The binder covered a mostly helical surface, with a few adjoining loop residues, on a bacterial Sel1 repeat family protein. The sequence used may represent just one domain of that protein.

Target sequence: MDAEVRQLMEQASRGHPASQRELAARFFYGRGVERSVAEATGWLVLAALGGDEGAKHLLRQLCTRNMLNIPLPRRALD

The binder was a nanobody of 123 residues, with three variable loops called CDR1, CDR2 and CDR3.

Starting sequence: QVQLQESGGGLVQAGGSLRLSCTASGRTSSINRVGWFRQAPGKEREFVATVFWSYGVTDYADSVKGRFTISRDNAKNTVYLQMNSLKPEDTAVYYCAALRRPGLVRAENFDYWGQGTQVTVSS

Predicted structure:
């Protein structure tokens, strides 16, 4: 696992929304970590709940395209 | 399903040390993270430490940073919490918990819980 991804995991776990969105992208594309849509979606939801507007917009787009297979908290789409 | 069993709690004097163990069984391949939480009488359950099951990345509450160390033994499906320089404020029931998906280190996000082990630190 990439050292940058390790740092993102630490920051994301502490609730940094921008780090959560970036970590979501890393998992979504498999950059520096094995690709995982489930991990990507989970971190993206956390970023949206933390107020990251980019994460909210991306999450809405993924829902519209039916690309998510996990339950979403309603507040993540606000 | 995942089952968690804590051990290693007890009574210790201030400045002392204890090591807690949490052994996971069942569908352990589905675990994203294991964490330790604690609850003192009359207080809410609070985060202590966590480790990513597959990635080994750790994090700690500010109140225990530098005194507590979380680690895991992959061969034994066991997570440890080494607690050094214990203070009376550390007195609580300590719970092991597991999370199956990404989440903040808050109690309401964890899916599976052990029954808890008492740690009492005397003055």
């Amino acid at each position: 696992m990439d050292a940058e991804v390790r740092q993102l995991m630490e920051q994301a776990s502490r609730g940094h929304p921008a780090s959560q969105r970036e970590l979501a992208a890393r998992f979504f594309y498999g950059r520096g970590v094995e690709r995982s849509v489930a991990e990507a979606t989970g971190w993206l939801v956390l970023a949206a709940l933390g107020g990251d507007e980019g994460a909210k917009h991306l999450l809405r787009q993924l829902c519209t395209r039916n690309m998510l297979n996990i339950p979403l908290p309603r507040r993540a789409l606000d | 399903q995942v089952q968690l069993q804590e051990s290693g709690g007890g009574l210790v004097q201030a400045g002392g040390s204890l090591r807690l163990s949490c052994t996971a069984s069942g569908r352990t391949s589905s675990i994203n993270r294991v964490g330790w939480f604690r609850q003192a009488p009359g207080k809410e359950r609070e985060f202590v430490a966590t480790v990513f099951w597959s990635y080994g990345v750790t994090d700690y509450a500010d109140s225990v940073k530098g005194r507590f160390t979380i680690s895991r033994d992959n061969a034994k499906n066991t997570v440890y919490l080494q607690m050094n320089s214990l203070k009376p404020e550390d007195t609580a029931v300590y719970y092991c918990a597991a999370l199956r998906r990404p989440g903040l280190v808050r109690a309401e996000n964890f899916d599976y819980w052990g029954q808890g082990t008492q740690v009492t630190v005397s003055s």

Residues are numbered sequentially along each chain, not by an antibody scheme. All structures and outcomes here came from model predictions, not experiments. Each round was compared with the baseline, the best design up to that point, beginning with a starting design that the model could not place reliably on the target.

Round 1 combined Gly56Asp in CDR2 with Gly103Ser in CDR3, and predicted binding was greatly improved. A defined pose emerged, in which Asp56 hydrogen-bonded through its backbone to the target's Arg6 and Ser103 grazed the target's Leu46. Replacing flexible glycines may have steadied the loops, though neither substitution could be credited alone. Both entered the baseline.

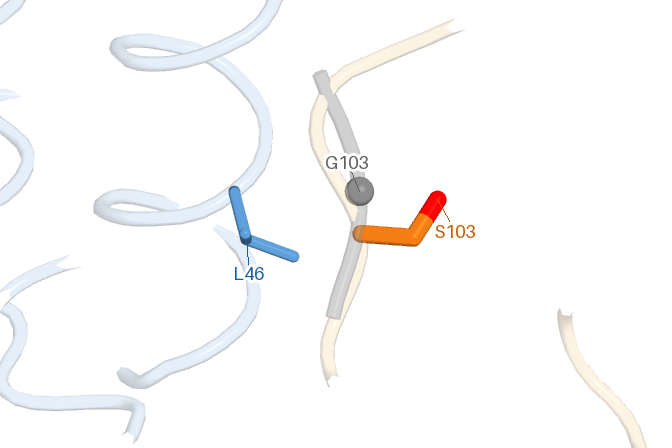
Gly103Ser is shown near Leu46, with the old residue gray, the new one orange and the target's residues blue. Dashes in these pictures mark polar contacts in a single prediction; the text goes by what most predictions agree on, which may be fewer bonds.

Round 2, Phe52Tyr in CDR2 with Pro102Val in CDR3, underperformed badly in silico. Tyr52 kept the ring's packing against the target's Met9 and Trp43 and added a hydrogen bond to Ser13. Val102 kept proline's contacts with the target's Glu39, Gly42 and Trp43 and also reached Leu46. However, the binder's Tyr55 lost its hydrogen bond to the backbone of the target's Glu34, so local gains may have come at a cost elsewhere. The baseline stood.

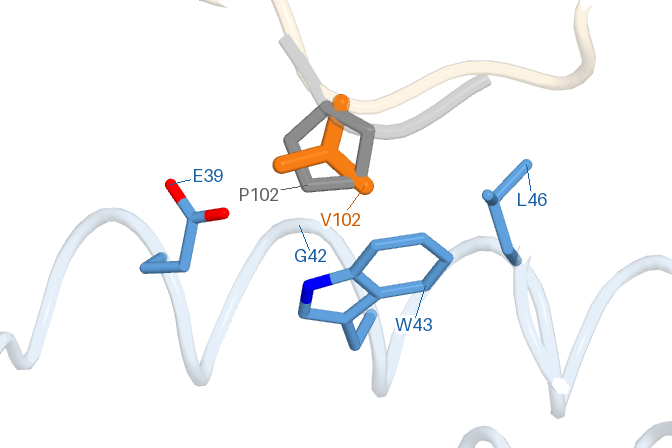
Pro102Val is shown with the target's Glu39, Gly42, Trp43 and Leu46.

In round 3, Arg33Gly in CDR1 made the nanobody far less likely to bind, by the model. Arginine had hydrogen-bonded to the target's Ser13 and packed against Trp43. Glycine has no side chain for either job, which probably explained why the variant had no reliable pose. Arg33 was retained.

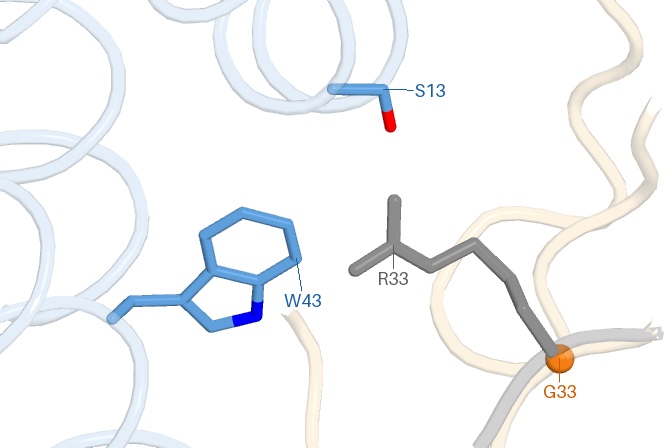
Arg33Gly, laid onto the earlier pose, is shown with the target's Ser13 and Trp43.

Round 4 paired Asp59Glu in CDR2 with Ser103Tyr, and predicted binding was sharply reduced. Asp59 had formed a salt bridge with the target's Arg14, while Ser103 only brushed Leu46. The model could no longer settle on a pose. The longer acid or the bulky ring might have fitted poorly, and neither was kept.

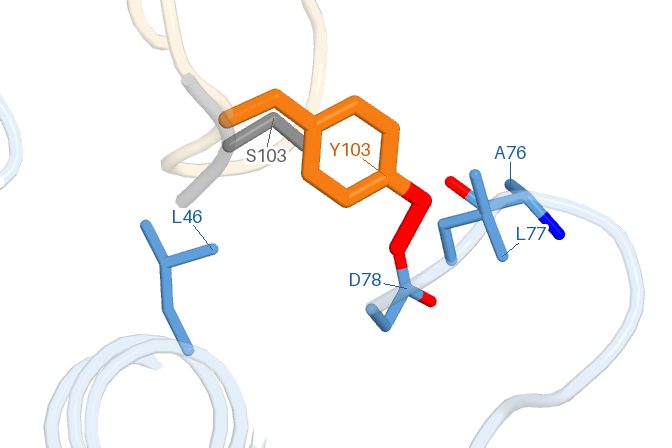
Ser103Tyr is shown with the target's Leu46, Ala76, Leu77 and Asp78.

Phe52Tyr returned in round 5, alongside Pro102Ile, and the pair was predicted to impair binding severely. Both original residues had rested on the target's Trp43, and the variant had no dependable placement. An added hydroxyl beside nonpolar groups, or the loss of proline's backbone restraint, could have been responsible. Both substitutions were dropped.

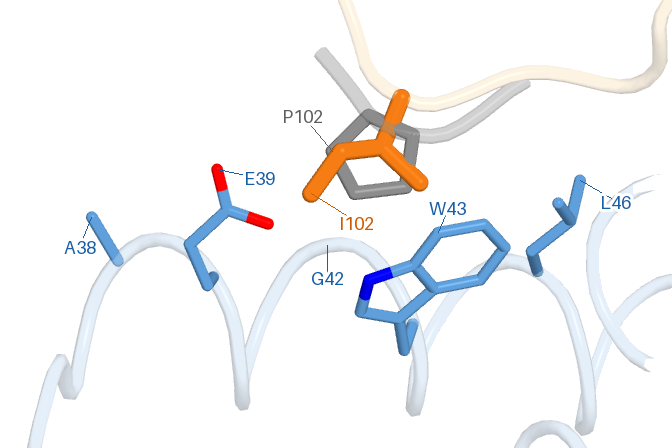
Pro102Ile is shown with the target's Ala38, Glu39, Gly42, Trp43 and Leu46.

Round 6 introduced Leu104Ile and Ala107Val in CDR3, which together outperformed the baseline by a wide margin in silico. Leucine had skimmed the target's Gly15, Gln20 and Leu46, whereas isoleucine packed against Gly15. The binder's Val105 also gained a backbone-to-backbone hydrogen bond with the target's Ser13. Position 107 made no lasting contact either way. Both new residues branch close to the backbone and may have favored a better-fitting loop shape. The pair was carried forward.

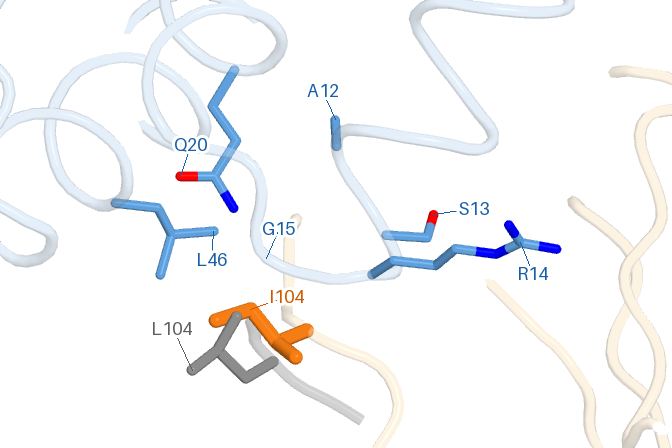
Leu104Ile is shown with the target's Ala12 through Gly15, Gln20 and Leu46.

With Ser103Arg in round 7, predicted binding was reduced. Both side chains made only glancing contact with the target's Ser13, Trp43 and Leu46, so the contacts did not explain the decline. Serine stayed.

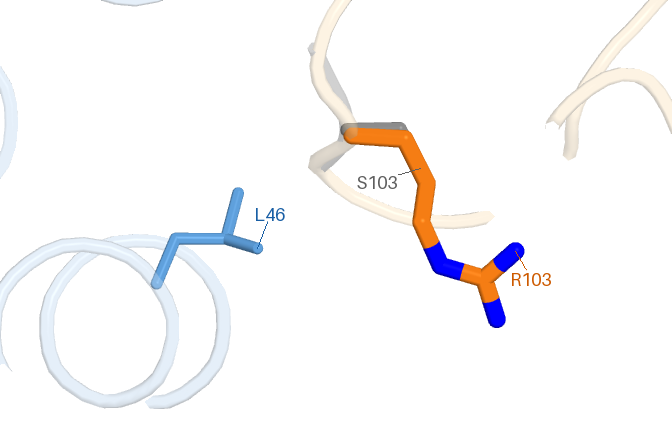
Ser103Arg is shown beside the target's Leu46.

Round 8 made two CDR2 substitutions, Phe52Ile and Val57Lys, and the model judged the result much less likely to bind. Phe52 had lain against the target's Met9 and Trp43, and Val57 against Met1, Arg6 and Met9. No trustworthy pose remained. Losing the flat ring or placing a positive charge near Arg6 were both plausible causes, and the baseline was unchanged.

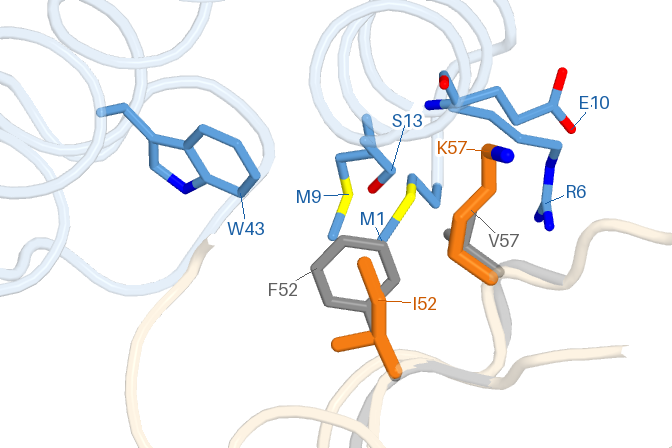
Val57Lys and Phe52Ile, laid onto the earlier pose, are shown with the target's Met1, Arg6, Met9, Glu10, Ser13 and Trp43.

In round 9, Arg33Ala with Ile104Leu was predicted to impair binding heavily. Arg33 had supplied a hydrogen bond to the target's Ser13 and Ile104 had packed on Gly15, but the variant could not be placed with confidence. Earlier designs had held a pose with Leu104, so the shortened side chain at 33 was the stronger suspect. Neither substitution was adopted.

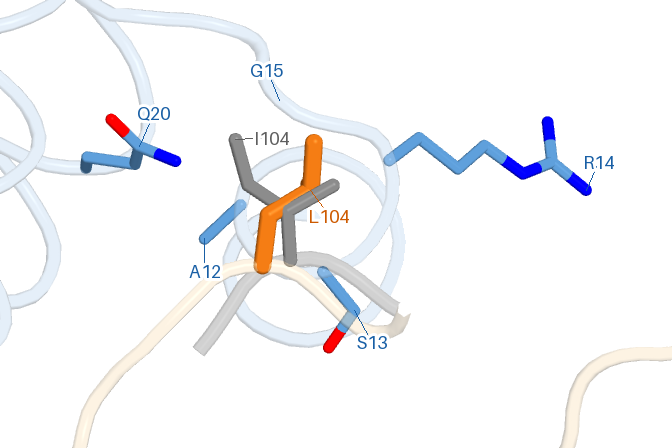
Ile104Leu, laid onto the earlier pose, is shown with the target's Ala12 through Gly15 and Gln20.

Round 10 tested Phe52Trp alone, and predicted binding was improved. Tryptophan preserved the packing against the target's Met9 and Trp43 and extended it to Leu23. The larger ring system apparently filled this hydrophobic patch more completely. Trp52 joined the baseline.

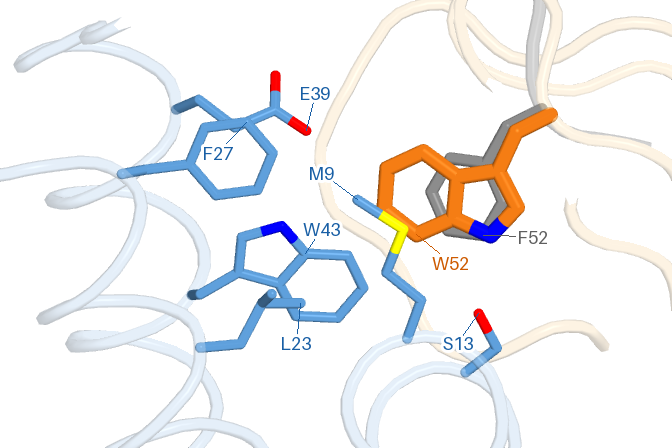
Phe52Trp is shown with the target's Met9, Ser13, Leu23, Phe27, Glu39 and Trp43.

Thr58Lys in CDR2 and Val105Asn in CDR3, tried in round 11, underperformed in silico. Position 58 still just grazed the target's Glu10, and position 105 kept its backbone bond to Ser13. The binder's Val57, Asp59 and Ile104 gained packing against the target's Glu10, Arg14 and Ser13, respectively. Yet Arg33 lost its hydrogen bond to Ser13 and Trp52 lost Leu23, which seemingly mattered more. The pair was discarded.

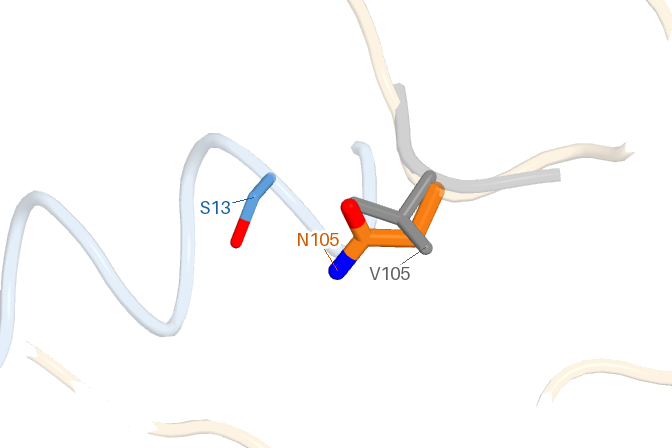
Val105Asn is shown with the target's Ser13.

Round 12 brought Ser29Phe in CDR1 together with Val105Phe, and predicted binding fell steeply. Neither residue at 29 touched the target consistently. Phe105 kept the backbone bond and, along with Ile104, now packed against the target's Ser13, but Trp52 again lost Leu23. A shift in the binder's seating was possible, although the contacts hardly explained so large a drop. The baseline held.

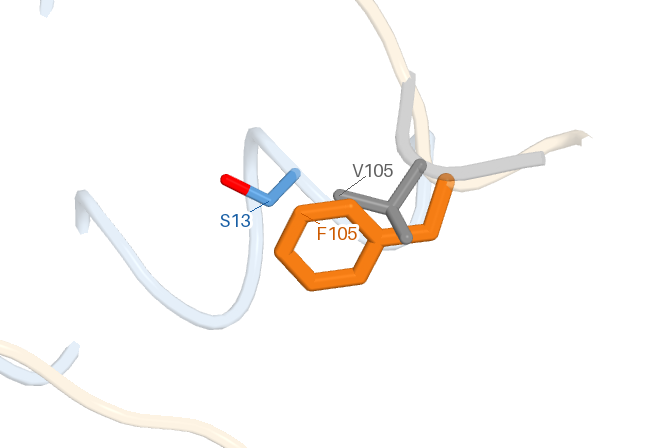
Val105Phe is shown with the target's Ser13.

In round 13, Asp56Ser with Val105Leu left the design less likely to bind, by the model. Ser56 lacked the backbone hydrogen bond to the target's Arg6, suggesting that aspartate's negative charge had helped hold the loop near that arginine. Leu105 kept its backbone bond and added packing on the target's Ser13, while Trp52 lost Leu23. Both substitutions were set aside.

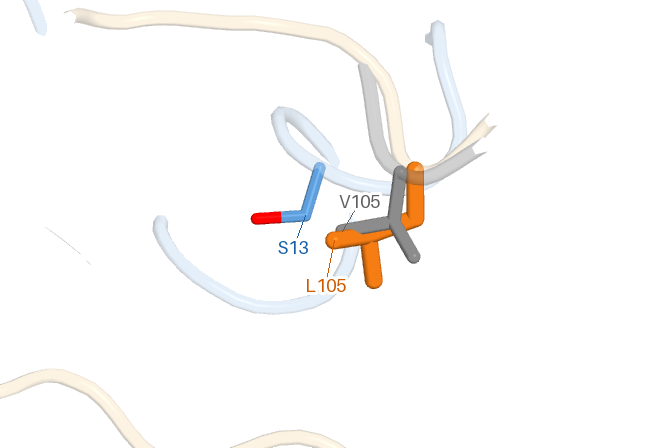
Val105Leu is shown with the target's Ser13.

Round 14 combined Pro102Ala and Arg106Lys in CDR3 and was predicted to impair binding. Alanine still packed against the target's Gly42 and Trp43 but no longer reached Glu39. Position 106 had no persistent contact before or after, making the loss of proline's ring the likelier cause. Neither was carried forward.

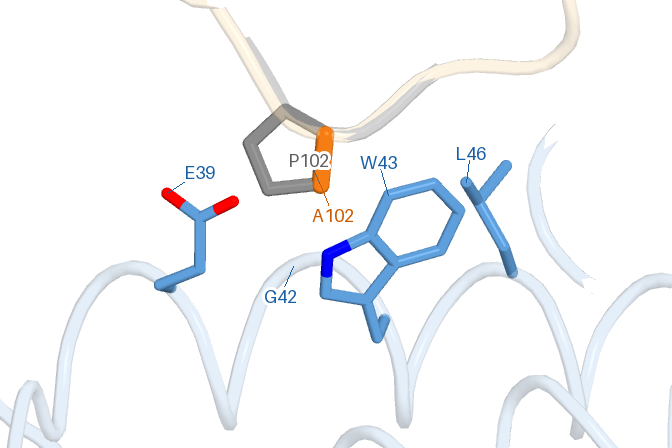
Pro102Ala is shown with the target's Glu39, Gly42, Trp43 and Leu46.

Trp52Phe and Val105Ile, in round 15, underperformed the baseline in silico. Phenylalanine kept the target's Met9 and Trp43 but gave up Leu23, reversing the gain of round 10. Ile105 retained the backbone bond and added packing on Ser13, evidently without making up the difference. Tryptophan and valine remained.

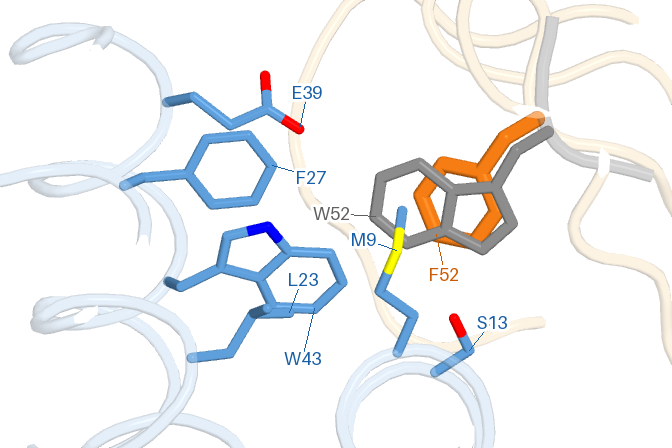
Trp52Phe is shown with the target's Met9, Ser13, Leu23, Phe27, Glu39 and Trp43.

Round 16 joined Asp59Glu to Pro102Leu, and predicted binding was greatly reduced. Glu59 preserved the salt bridge to the target's Arg14 and added packing there, while Leu102 traded Glu39 for Leu46. Elsewhere, the binder's Asn32 lost its hydrogen bond to Glu39, Arg33 its packing on Trp43, and Trp52 its contact with Leu23. The longer side chains may have displaced neighboring loops, and the pair was rejected.

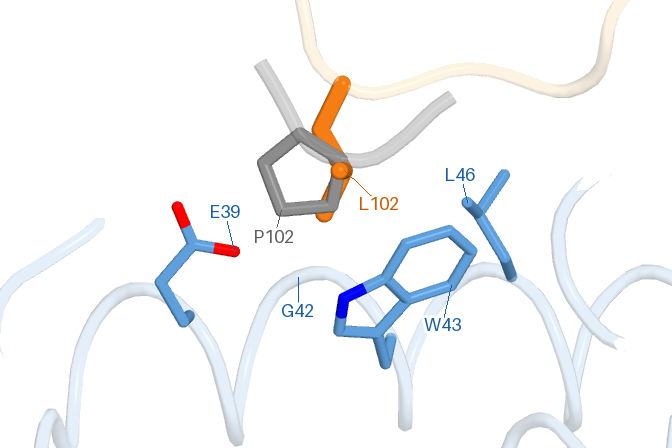
Pro102Leu is shown with the target's Glu39, Gly42, Trp43 and Leu46.

The best design overall came from round 10 and carried Phe52Trp, Gly56Asp, Gly103Ser, Leu104Ile and Ala107Val. It had a confidently modelled interface and far outperformed the start in silico.

Final sequence: QVQLQESGGGLVQAGGSLRLSCTASGRTSSINRVGWFRQAPGKEREFVATVWWSYDVTDYADSVKGRFTISRDNAKNTVYLQMNSLKPEDTAVYYCAALRRPSIVRVENFDYWGQGTQVTVSS

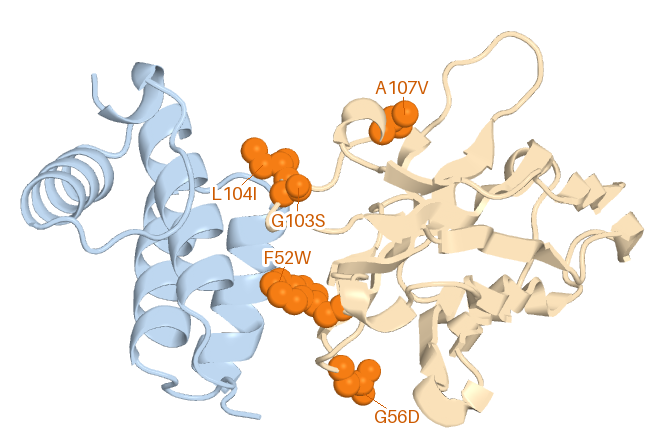
The final complex is shown with the target pale blue, the binder pale orange and the side chains that differ from the start as orange spheres.

On this target, the predictions favored a hydrophobic center. The binder's large aromatic Trp52 covered the target's Met9, Leu23 and Trp43, with compact Pro102 against Glu39, Gly42 and Trp43. Nonpolar Val57 lay against Met1, Arg6 and Met9. Tyr55, never varied, packed on Met1, Met9, Phe27 and Val33 and hydrogen-bonded to the backbone of Glu34.

Around that center, the model preferred the long, hydrogen-bonding Arg33 at the target's Ser13 and Trp43, and short acids at binder positions 56 and 59, near Arg6 and Arg14. The binder's Asn32 bonded to Glu39, while its framework Lys65 sat near the like-charged Arg14, a possible liability left untested. In CDR3, the favored pattern was a small Ser103, a branched Ile104 against the target's Gly15, and Val105 pairing its backbone with Ser13.

The predictions argued against shortening Arg33 or putting arginine at 103. They also disfavored replacing Pro102 or Val105, though those were only changed alongside other substitutions. Extra contacts were no reason to keep a variant when they came at the expense of established ones.